Client: This site on a DUF370 domain-containing protein from a Chloroflexota bacterium is crowded with lysines and arginines, with a few nonpolar side chains among them. How does a nanobody grip a surface so charged and flexible?

The target sequence is MVVAQSHNGASELVHVGFGHFLAVDKILALANMSKGTAPIQRLVRDAKKRGNIVDMTTGRKTKTAVITQSGHIVLLAITPEAVAGRVSGRTARESLAEGE

The starting nanobody is QVQLQESGGGLVQPGGSLRLSCAASGRTFSDYSMGWFRQAPGKGREFVASINYDGSSTDYTDSVKGRFTISRDNAKNTMYLQMNNLKPEDTATYYCARSRYSFDVLDEEDYDHWGQGTQVTVSS

The two are predicted to dock like this:
Amino acid sequence: MVVAQSHNGASELVHVGFGHFLAVDKILALANMSKGTAPIQRLVRDAKKRGNIVDMTTGRKTKTAVITQSGHIVLLAITPEAVAGRVSGRTARESLAEGE
Amino acid sequence: QVQLQESGGGLVQPGGSLRLSCAASGRTFSDYSMGWFRQAPGKGREFVASINYDGSSTDYTDSVKGRFTISRDNAKNTMYLQMNNLKPEDTATYYCARSRYSFDVLDEEDYDHWGQGTQVTVSS
Repeated sequence: MVVAQSHNGASELVHVGFGHFLAVDKILALANMSKGTAPIQRLVRDAKKRGNIVDMTTGRKTKTAVITQSGHIVLLAITPEAVAGRVSGRTARESLAEGE
Repeated sequence: QVQLQESGGGLVQPGGSLRLSCAASGRTFSDYSMGWFRQAPGKGREFVASINYDGSSTDYTDSVKGRFTISRDNAKNTMYLQMNNLKPEDTATYYCARSRYSFDVLDEEDYDHWGQGTQVTVSS
């Protein structure tokens, strides 16, 4: 199924696994949680303490933390590369948020 | 599946010290945060301490701050709880647990693998 008439639309939704979707235009950053640094780990922990976590991992290992414009952090069980590839609608490209 | 086994519990006088160990099986120990919980007779299980995946961040319940130190050795797949200046109210069964996250978490429901517990008794 072709995503909503746009390959790179800012207002489009992207499927992030298990029936969950994100609005593409609300993503500020994709942080790699598999080898996340201490500051990224602390940011996510602090958001959880504030009640600002949306857990879309369905109990699986967290691979991506999506930092949103509201300051909520969405946790995903797919890699940042996979999210980036689905957002582009084409072959995934290297991005500034790409981890090692 | 991950298996967790606590050790190091025992009987100790007030003011004494104990070091608990939690040995974990499997290859993914260093991917996850870990925690210690305790349960006194007739009470619910309560959070004691947590540590993130590499040990760079820790959290403690207020009643143990300054007395207990959580640590981990990822090369040995082992987490520790150093308990100093023990008090009778620390008497409980202590459980180690692994969360589903890499960052330290406080809530029991975020932990999906549990040990069988080790008894700590602080007698006056």

Consultant: Such side chains offer charged tips for salt bridges and hydrocarbon stems for packing. Here the nanobody's CDR3 loop lies against a target helix carrying Gln41, Val44, Arg45, Lys48 and Lys49, with CDR1 and CDR2 alongside. All structures and binding effects here are computed, not measured. Numbering is sequential along each chain, rather than by an antibody scheme. Every replacement is in the nanobody and is compared with the working design, the best so far.

Client: What does p.Phe103Met do in CDR3?

Consultant: It brings a large predicted loss. Phe103 rests against the target's Met33, Val44, Arg45, Lys48 and Leu75, and its backbone hydrogen-bonds to Gln41. With methionine, the nanobody has no reliable placement. A flexible chain probably cannot stand in for the broad, rigid ring.

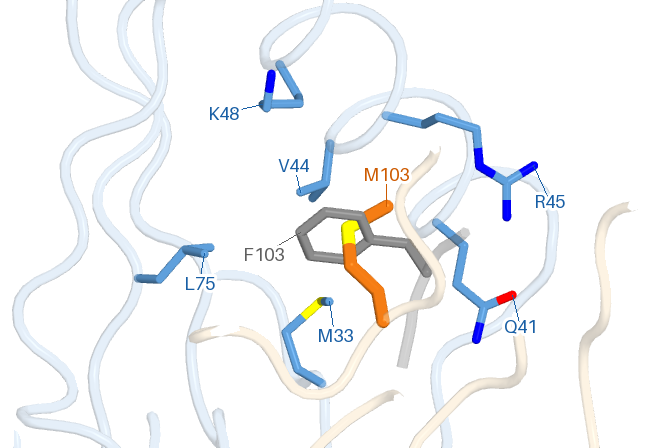
The p.Phe103Met replacement near target Met33, Gln41, Val44, Arg45, Lys48 and Leu75, with the old side chain gray, the new one orange and target residues blue. These views use one predicted model apiece and draw its polar contacts as dashes; the text counts only contacts that most of the models share.

Client: And p.Asp104Arg, next door?

Consultant: That is computed to be strongly unfavorable. Asp104 lies against the target's Arg45 and forms a salt bridge with it, whereas the variant's position is uncertain. Putting a positive charge there plausibly turns attraction into repulsion.

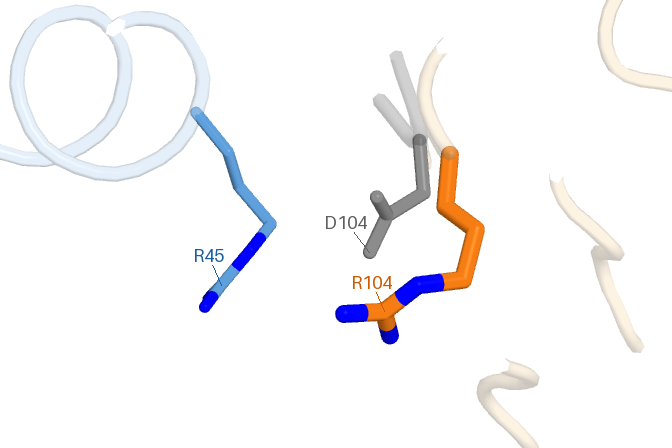
The p.Asp104Arg replacement beside target Arg45.

Client: How about p.Tyr101Asp with p.Ser102Asn?

Consultant: Predicted affinity decreases. Tyr101 packs against the target's Lys48, Asp55 and Leu75 and hydrogen-bonds to Asp55, while Ser102 hydrogen-bonds to target Gln41. No dependable arrangement emerges for the pair. Losing the ring and bringing an acid near Asp55 could both matter, but the replacements cannot be judged separately.

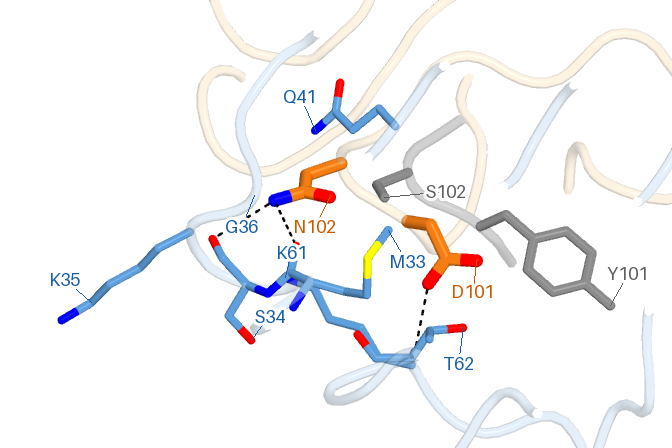
The p.Tyr101Asp and p.Ser102Asn replacements, with target Met33, Gln41, Lys61 and Thr62 among the residues shown.

Client: Suppose those positions take p.Tyr101Trp and p.Ser102Asp.

Consultant: This design is expected to hurt binding, and its contacts are unresolved. Tryptophan remains aromatic but lacks the hydroxyl that tyrosine offers target Asp55, and aspartate cannot donate a hydrogen bond to target Gln41 as serine can. Either might be responsible.

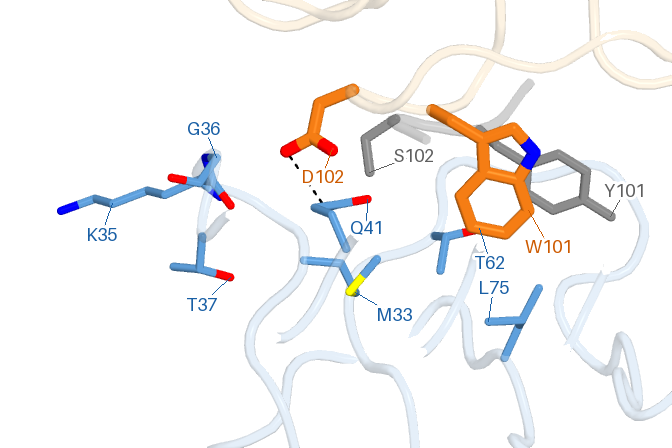
The p.Tyr101Trp and p.Ser102Asp replacements, with target Met33, Gln41, Thr62 and Leu75 among the residues shown.

Client: What about p.Ser102Arg alone?

Consultant: Predicted affinity decreases sharply. Serine's hydrogen bond to target Gln41 gives way to a complex with no settled geometry. Arginine may be too long for this spot, and it adds positive charge facing an already basic surface.

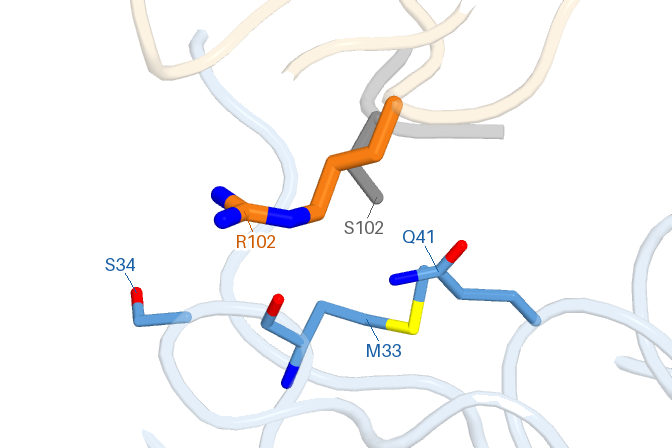
The p.Ser102Arg replacement near target Met33, Ser34 and Gln41.

Client: Further along CDR3, what comes of p.Asp110Gln?

Consultant: A large predicted loss. Asp110 forms a salt bridge with the target's Lys48, and the glutamine design cannot be placed with confidence. Glutamine is polar but neutral, which suggests that the charge matters.

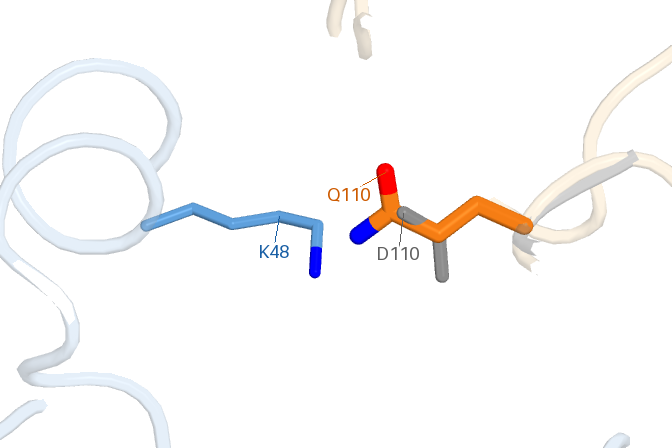
The p.Asp110Gln replacement beside target Lys48, with the variant laid onto the earlier design's pose.

Client: How do p.Tyr101Val and p.Val105Tyr fare together?

Consultant: They are computed to be very unfavorable. Tyr101 and Val105 both lean on the target's Lys48, and swapping them leaves no trustworthy model of the complex. Valine may fall short of target Asp55 and Leu75, or the relocated ring may crowd the lysine.

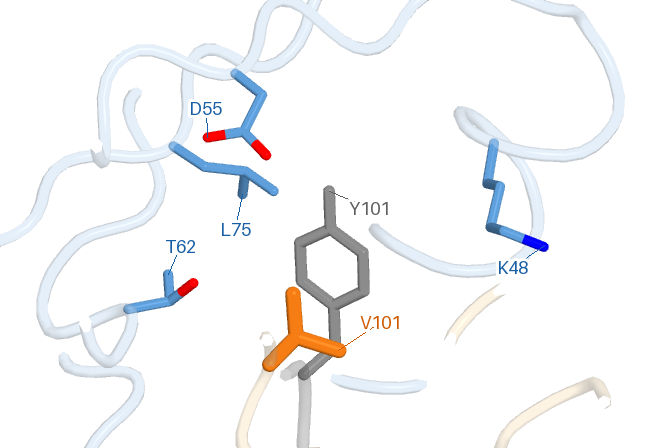
The p.Tyr101Val replacement near target Lys48, Asp55, Thr62 and Leu75.

Client: And p.Arg100His with p.Ser102Thr?

Consultant: Predicted affinity increases, and this becomes the working design. Arg100's salt bridge to target Asp55 is exchanged for His100 packing on the target's loop at Gly59. Thr102 keeps serine's hydrogen bond to target Gln41. The nanobody's Phe103 now also packs on Gln41, and its Leu106 on target Lys49. Less positive charge and a snugger loop may both contribute, though neither replacement can be credited alone.

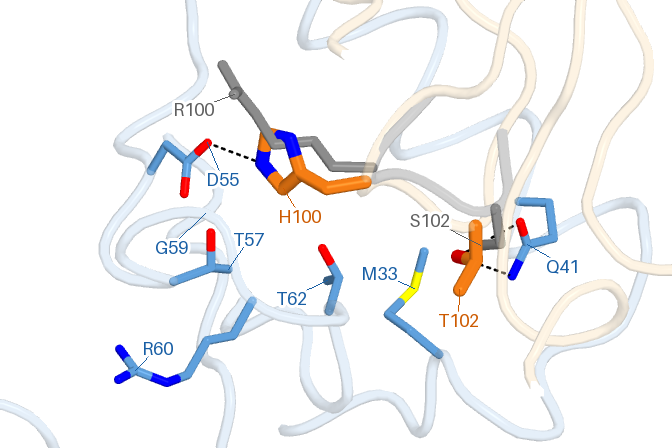
The p.Arg100His and p.Ser102Thr replacements, with target Gln41, Asp55, Thr57, Gly59 and Arg60 among the residues shown.

Client: From there, what happens with p.Tyr32Ile and p.Tyr101Arg?

Consultant: They are expected to hurt badly. Tyr32 in CDR1 rests on the target's Lys61, and Tyr101 spans target Lys48, Asp55 and Leu75. Without these rings, the nanobody finds no clear position. Arginine could in principle pair with Asp55, but it would also bring positive charge close to Lys48.

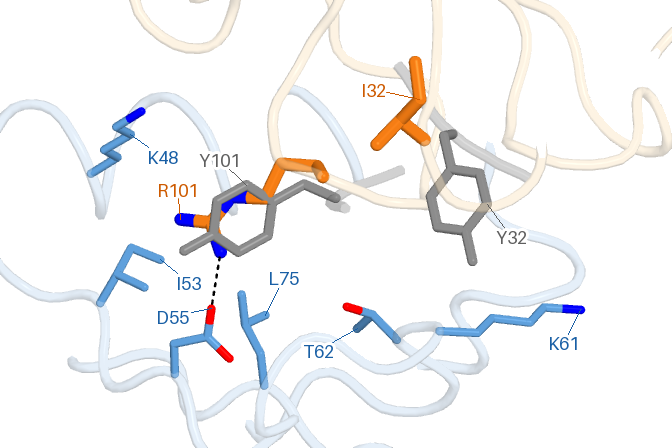
The p.Tyr32Ile and p.Tyr101Arg replacements, with target Lys48, Asp55, Lys61 and Leu75 among the residues shown.

Client: What is the effect of p.Asp104Ser?

Consultant: It is computed to be unfavorable. Serine only grazes the target's Arg45, giving up aspartate's packing and salt bridge. The nanobody's Asp59 also loses its bridge to target Lys49, although its Tyr53 gains a hydrogen bond to the backbone of target Lys35. Simply removing the acid seems costly, even without reversing the charge.

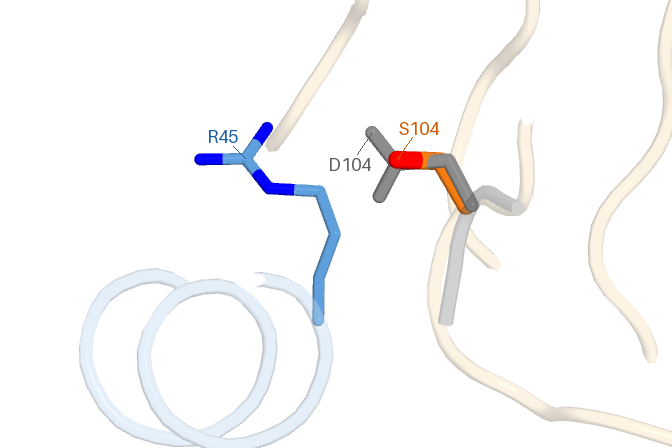
The p.Asp104Ser replacement beside target Arg45.

Client: In CDR2, what about p.Tyr53Ala?

Consultant: Predicted affinity decreases. Tyr53 packs on the target's Ser34 and Gln41 and hydrogen-bonds to the backbone of Gly36, while alanine makes no lasting contact. In CDR3, His100 leaves target Gly59, and Thr102 and Phe103 lose their hydrogen bonds to Gln41. The tyrosine may therefore help seat the neighboring loop.

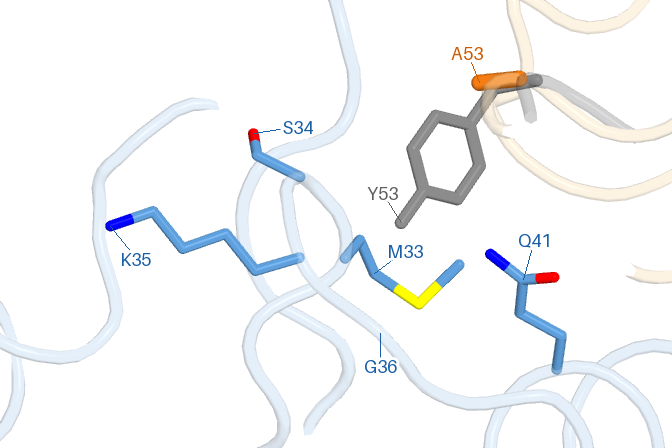
The p.Tyr53Ala replacement near target Met33, Ser34, Lys35, Gly36 and Gln41.

Client: And p.Asp59Glu, also in CDR2?

Consultant: That gives a predicted gain and is carried into the working design. Both acids pack on the target's Arg45 and form salt bridges with Arg45 and Lys49, so the contacts do not explain the difference. Glutamate's extra reach might allow a more relaxed geometry.

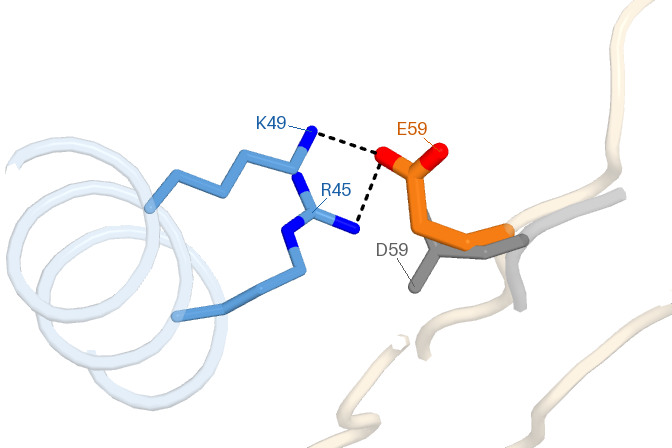
The p.Asp59Glu replacement near target Arg45 and Lys49.

Client: How does p.Phe103Leu compare?

Consultant: It is computed to be strongly unfavorable. Phenylalanine nestles among the target's Gln41, Val44, Arg45, Lys48 and Leu75, but leucine yields no convincing fit. Together with the methionine result, this suggests that being hydrophobic is not enough, and that the ring's size and flatness count.

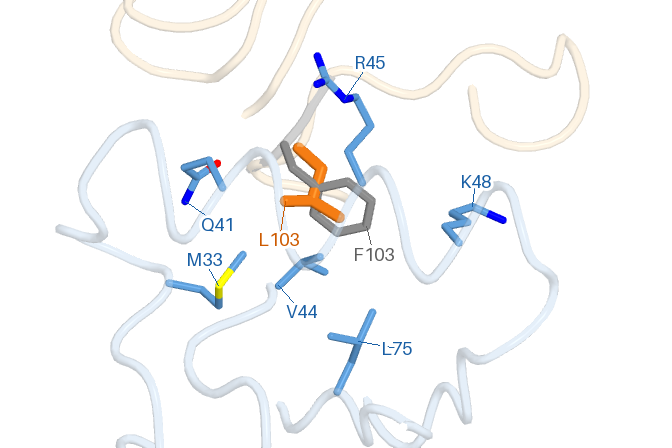
The p.Phe103Leu replacement near target Met33, Gln41, Val44, Arg45, Lys48 and Leu75, with the variant laid onto the earlier design's pose.

Client: What about p.Tyr53Leu with p.Tyr101Trp?

Consultant: The pair brings a predicted loss. Leu53 touches the target's Ser34 but gives up tyrosine's contacts with Gly36 and Gln41. Trp101 still packs on target Lys48, Asp55 and Leu75, without the hydrogen bond to Asp55. The nanobody's Asp54 picks up the bond to the Gly36 backbone, but Tyr32 leaves target Lys61, Glu59 stops packing on target Arg45, and Thr102 loses its bond to Gln41. Packing alone appears not to make up for the missing hydroxyls, though the blame cannot be divided.

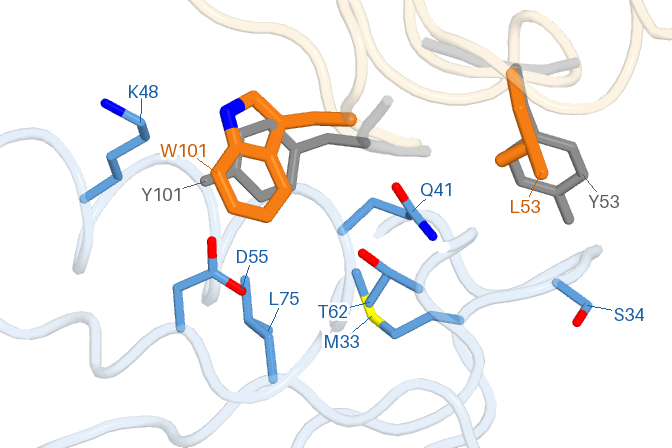
The p.Tyr53Leu and p.Tyr101Trp replacements, with target Ser34, Gln41, Lys48, Asp55 and Leu75 among the residues shown.

Client: And p.Asn52Asp with p.Tyr101Phe?

Consultant: Predicted affinity decreases steeply. Asn52 in CDR2 merely brushes the target's Gln41, while Tyr101 both packs and hydrogen-bonds to target Asp55. The variant's placement is unclear. Phenylalanine removes only the hydroxyl, which hints that this bond matters, but the new charge at nanobody position 52 could also be the cause.

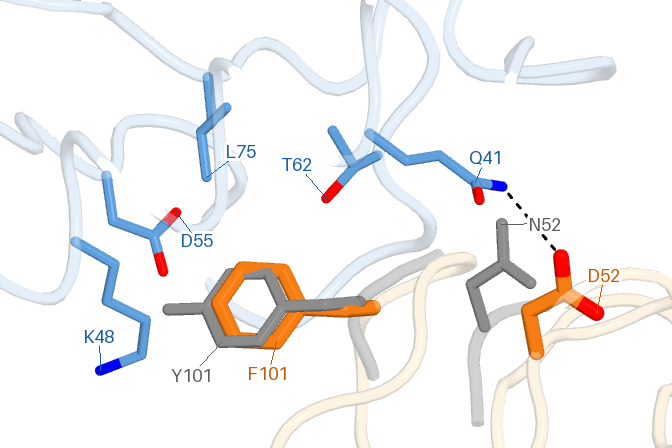
The p.Asn52Asp and p.Tyr101Phe replacements near target Gln41, Lys48, Asp55, Thr62 and Leu75.

Client: What do p.Asp31Ser and p.Asp104Leu do?

Consultant: They produce a large predicted loss. Asp31 in CDR1 packs on and pairs with the target's Lys61, as Asp104 does with target Arg45. Neither new residue can form a salt bridge, and no reliable complex emerges. This fits the other results at nanobody position 104, but leaves the share of Asp31 unknown.

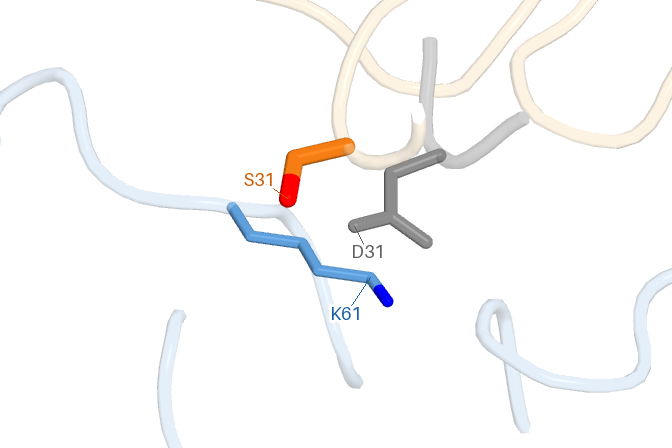
The p.Asp31Ser replacement beside target Lys61.

Client: How about p.Asp110Thr?

Consultant: It is expected to hurt severely. The salt bridge to target Lys48 is no longer possible, and the nanobody's position becomes uncertain. Threonine is short and glutamine long, yet both fare similarly in the predictions, pointing to the missing charge as the likely cause.

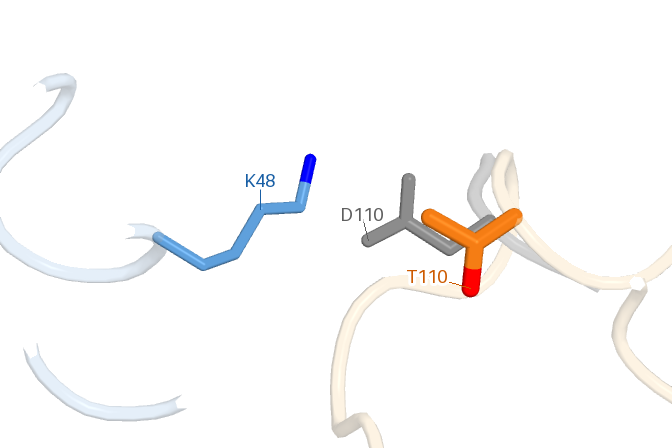
The p.Asp110Thr replacement beside target Lys48.

Client: And p.Ser57Leu with p.Leu106Asp?

Consultant: They are expected to help, and both enter the working design. In CDR2, Ser57's hydrogen bond to target Arg45 is traded for Leu57 packing along the target helix at Ala38, Gln41 and Arg42. In CDR3, Asp106 hardly reaches target Lys49, on which leucine rests in the previous design. The nanobody's His100 gains a hydrogen bond to target Thr57 and its Asp107 a salt bridge to target Lys48, while Glu59 stops packing on Arg45. Broader packing and added negative charge are both plausible contributors, but cannot be separated.

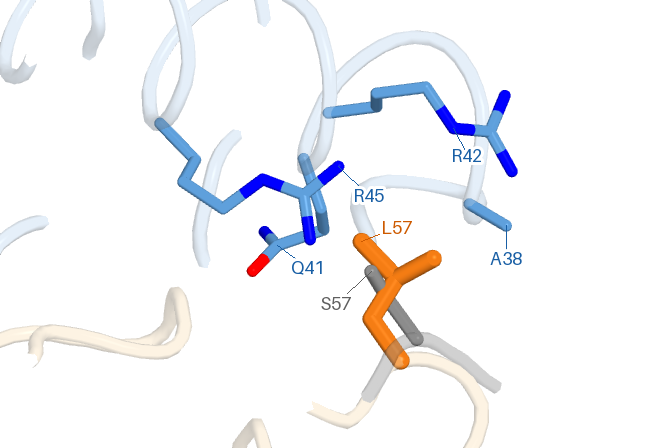
The p.Ser57Leu replacement near target Ala38, Gln41, Arg42 and Arg45.

Client: Which design comes out best overall?

Consultant: That one, carrying p.Ser57Leu, p.Asp59Glu, p.Arg100His, p.Ser102Thr and p.Leu106Asp. It shows a large predicted gain over the start, although its modelled interface is only moderately certain.

Its sequence is QVQLQESGGGLVQPGGSLRLSCAASGRTFSDYSMGWFRQAPGKGREFVASINYDGSLTEYTDSVKGRFTISRDNAKNTMYLQMNNLKPEDTATYYCARSHYTFDVDDEEDYDHWGQGTQVTVSS

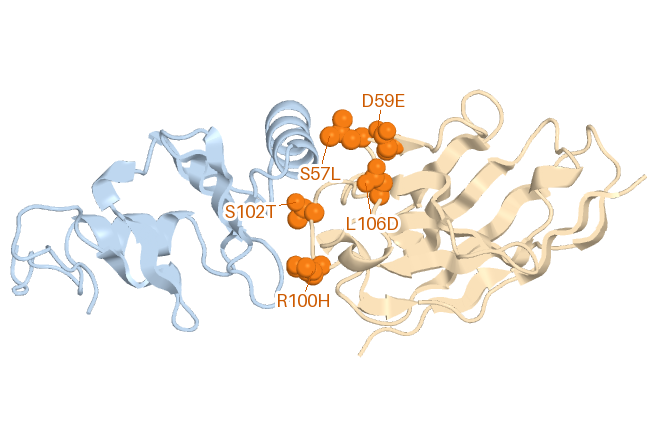
The whole final complex, with the target pale blue, the nanobody pale orange and the side chains that differ from the start as orange spheres.

Client: So what does this target want from a binder?

Consultant: The predictions favor an aromatic center surrounded by acids. The nanobody's Phe103 covers the patch around target Val44 and Leu75. Its Tyr53 offers a ring and a hydroxyl to target Gln41 and Gly36, and its Tyr101 does likewise near target Lys48 and Asp55, although Tyr101 is only ever replaced alongside another residue.

Around them, the nanobody's Asp104 meets target Arg45, Asp110 and Asp107 meet target Lys48, and Glu59 bridges target Arg45 and Lys49. Its Asp31 and Tyr32 flank target Lys61. On evidence from paired replacements, the predictions also favor a small hydroxyl side chain at nanobody position 102, histidine at 100 against the target loop from Thr57 to Arg60, leucine at 57 along the helix, and aspartate at 106.

They disfavor arginine at nanobody positions 102 and 104, neutral substitutes for Asp104 or Asp110, and nonaromatic side chains in place of Phe103 or Tyr53.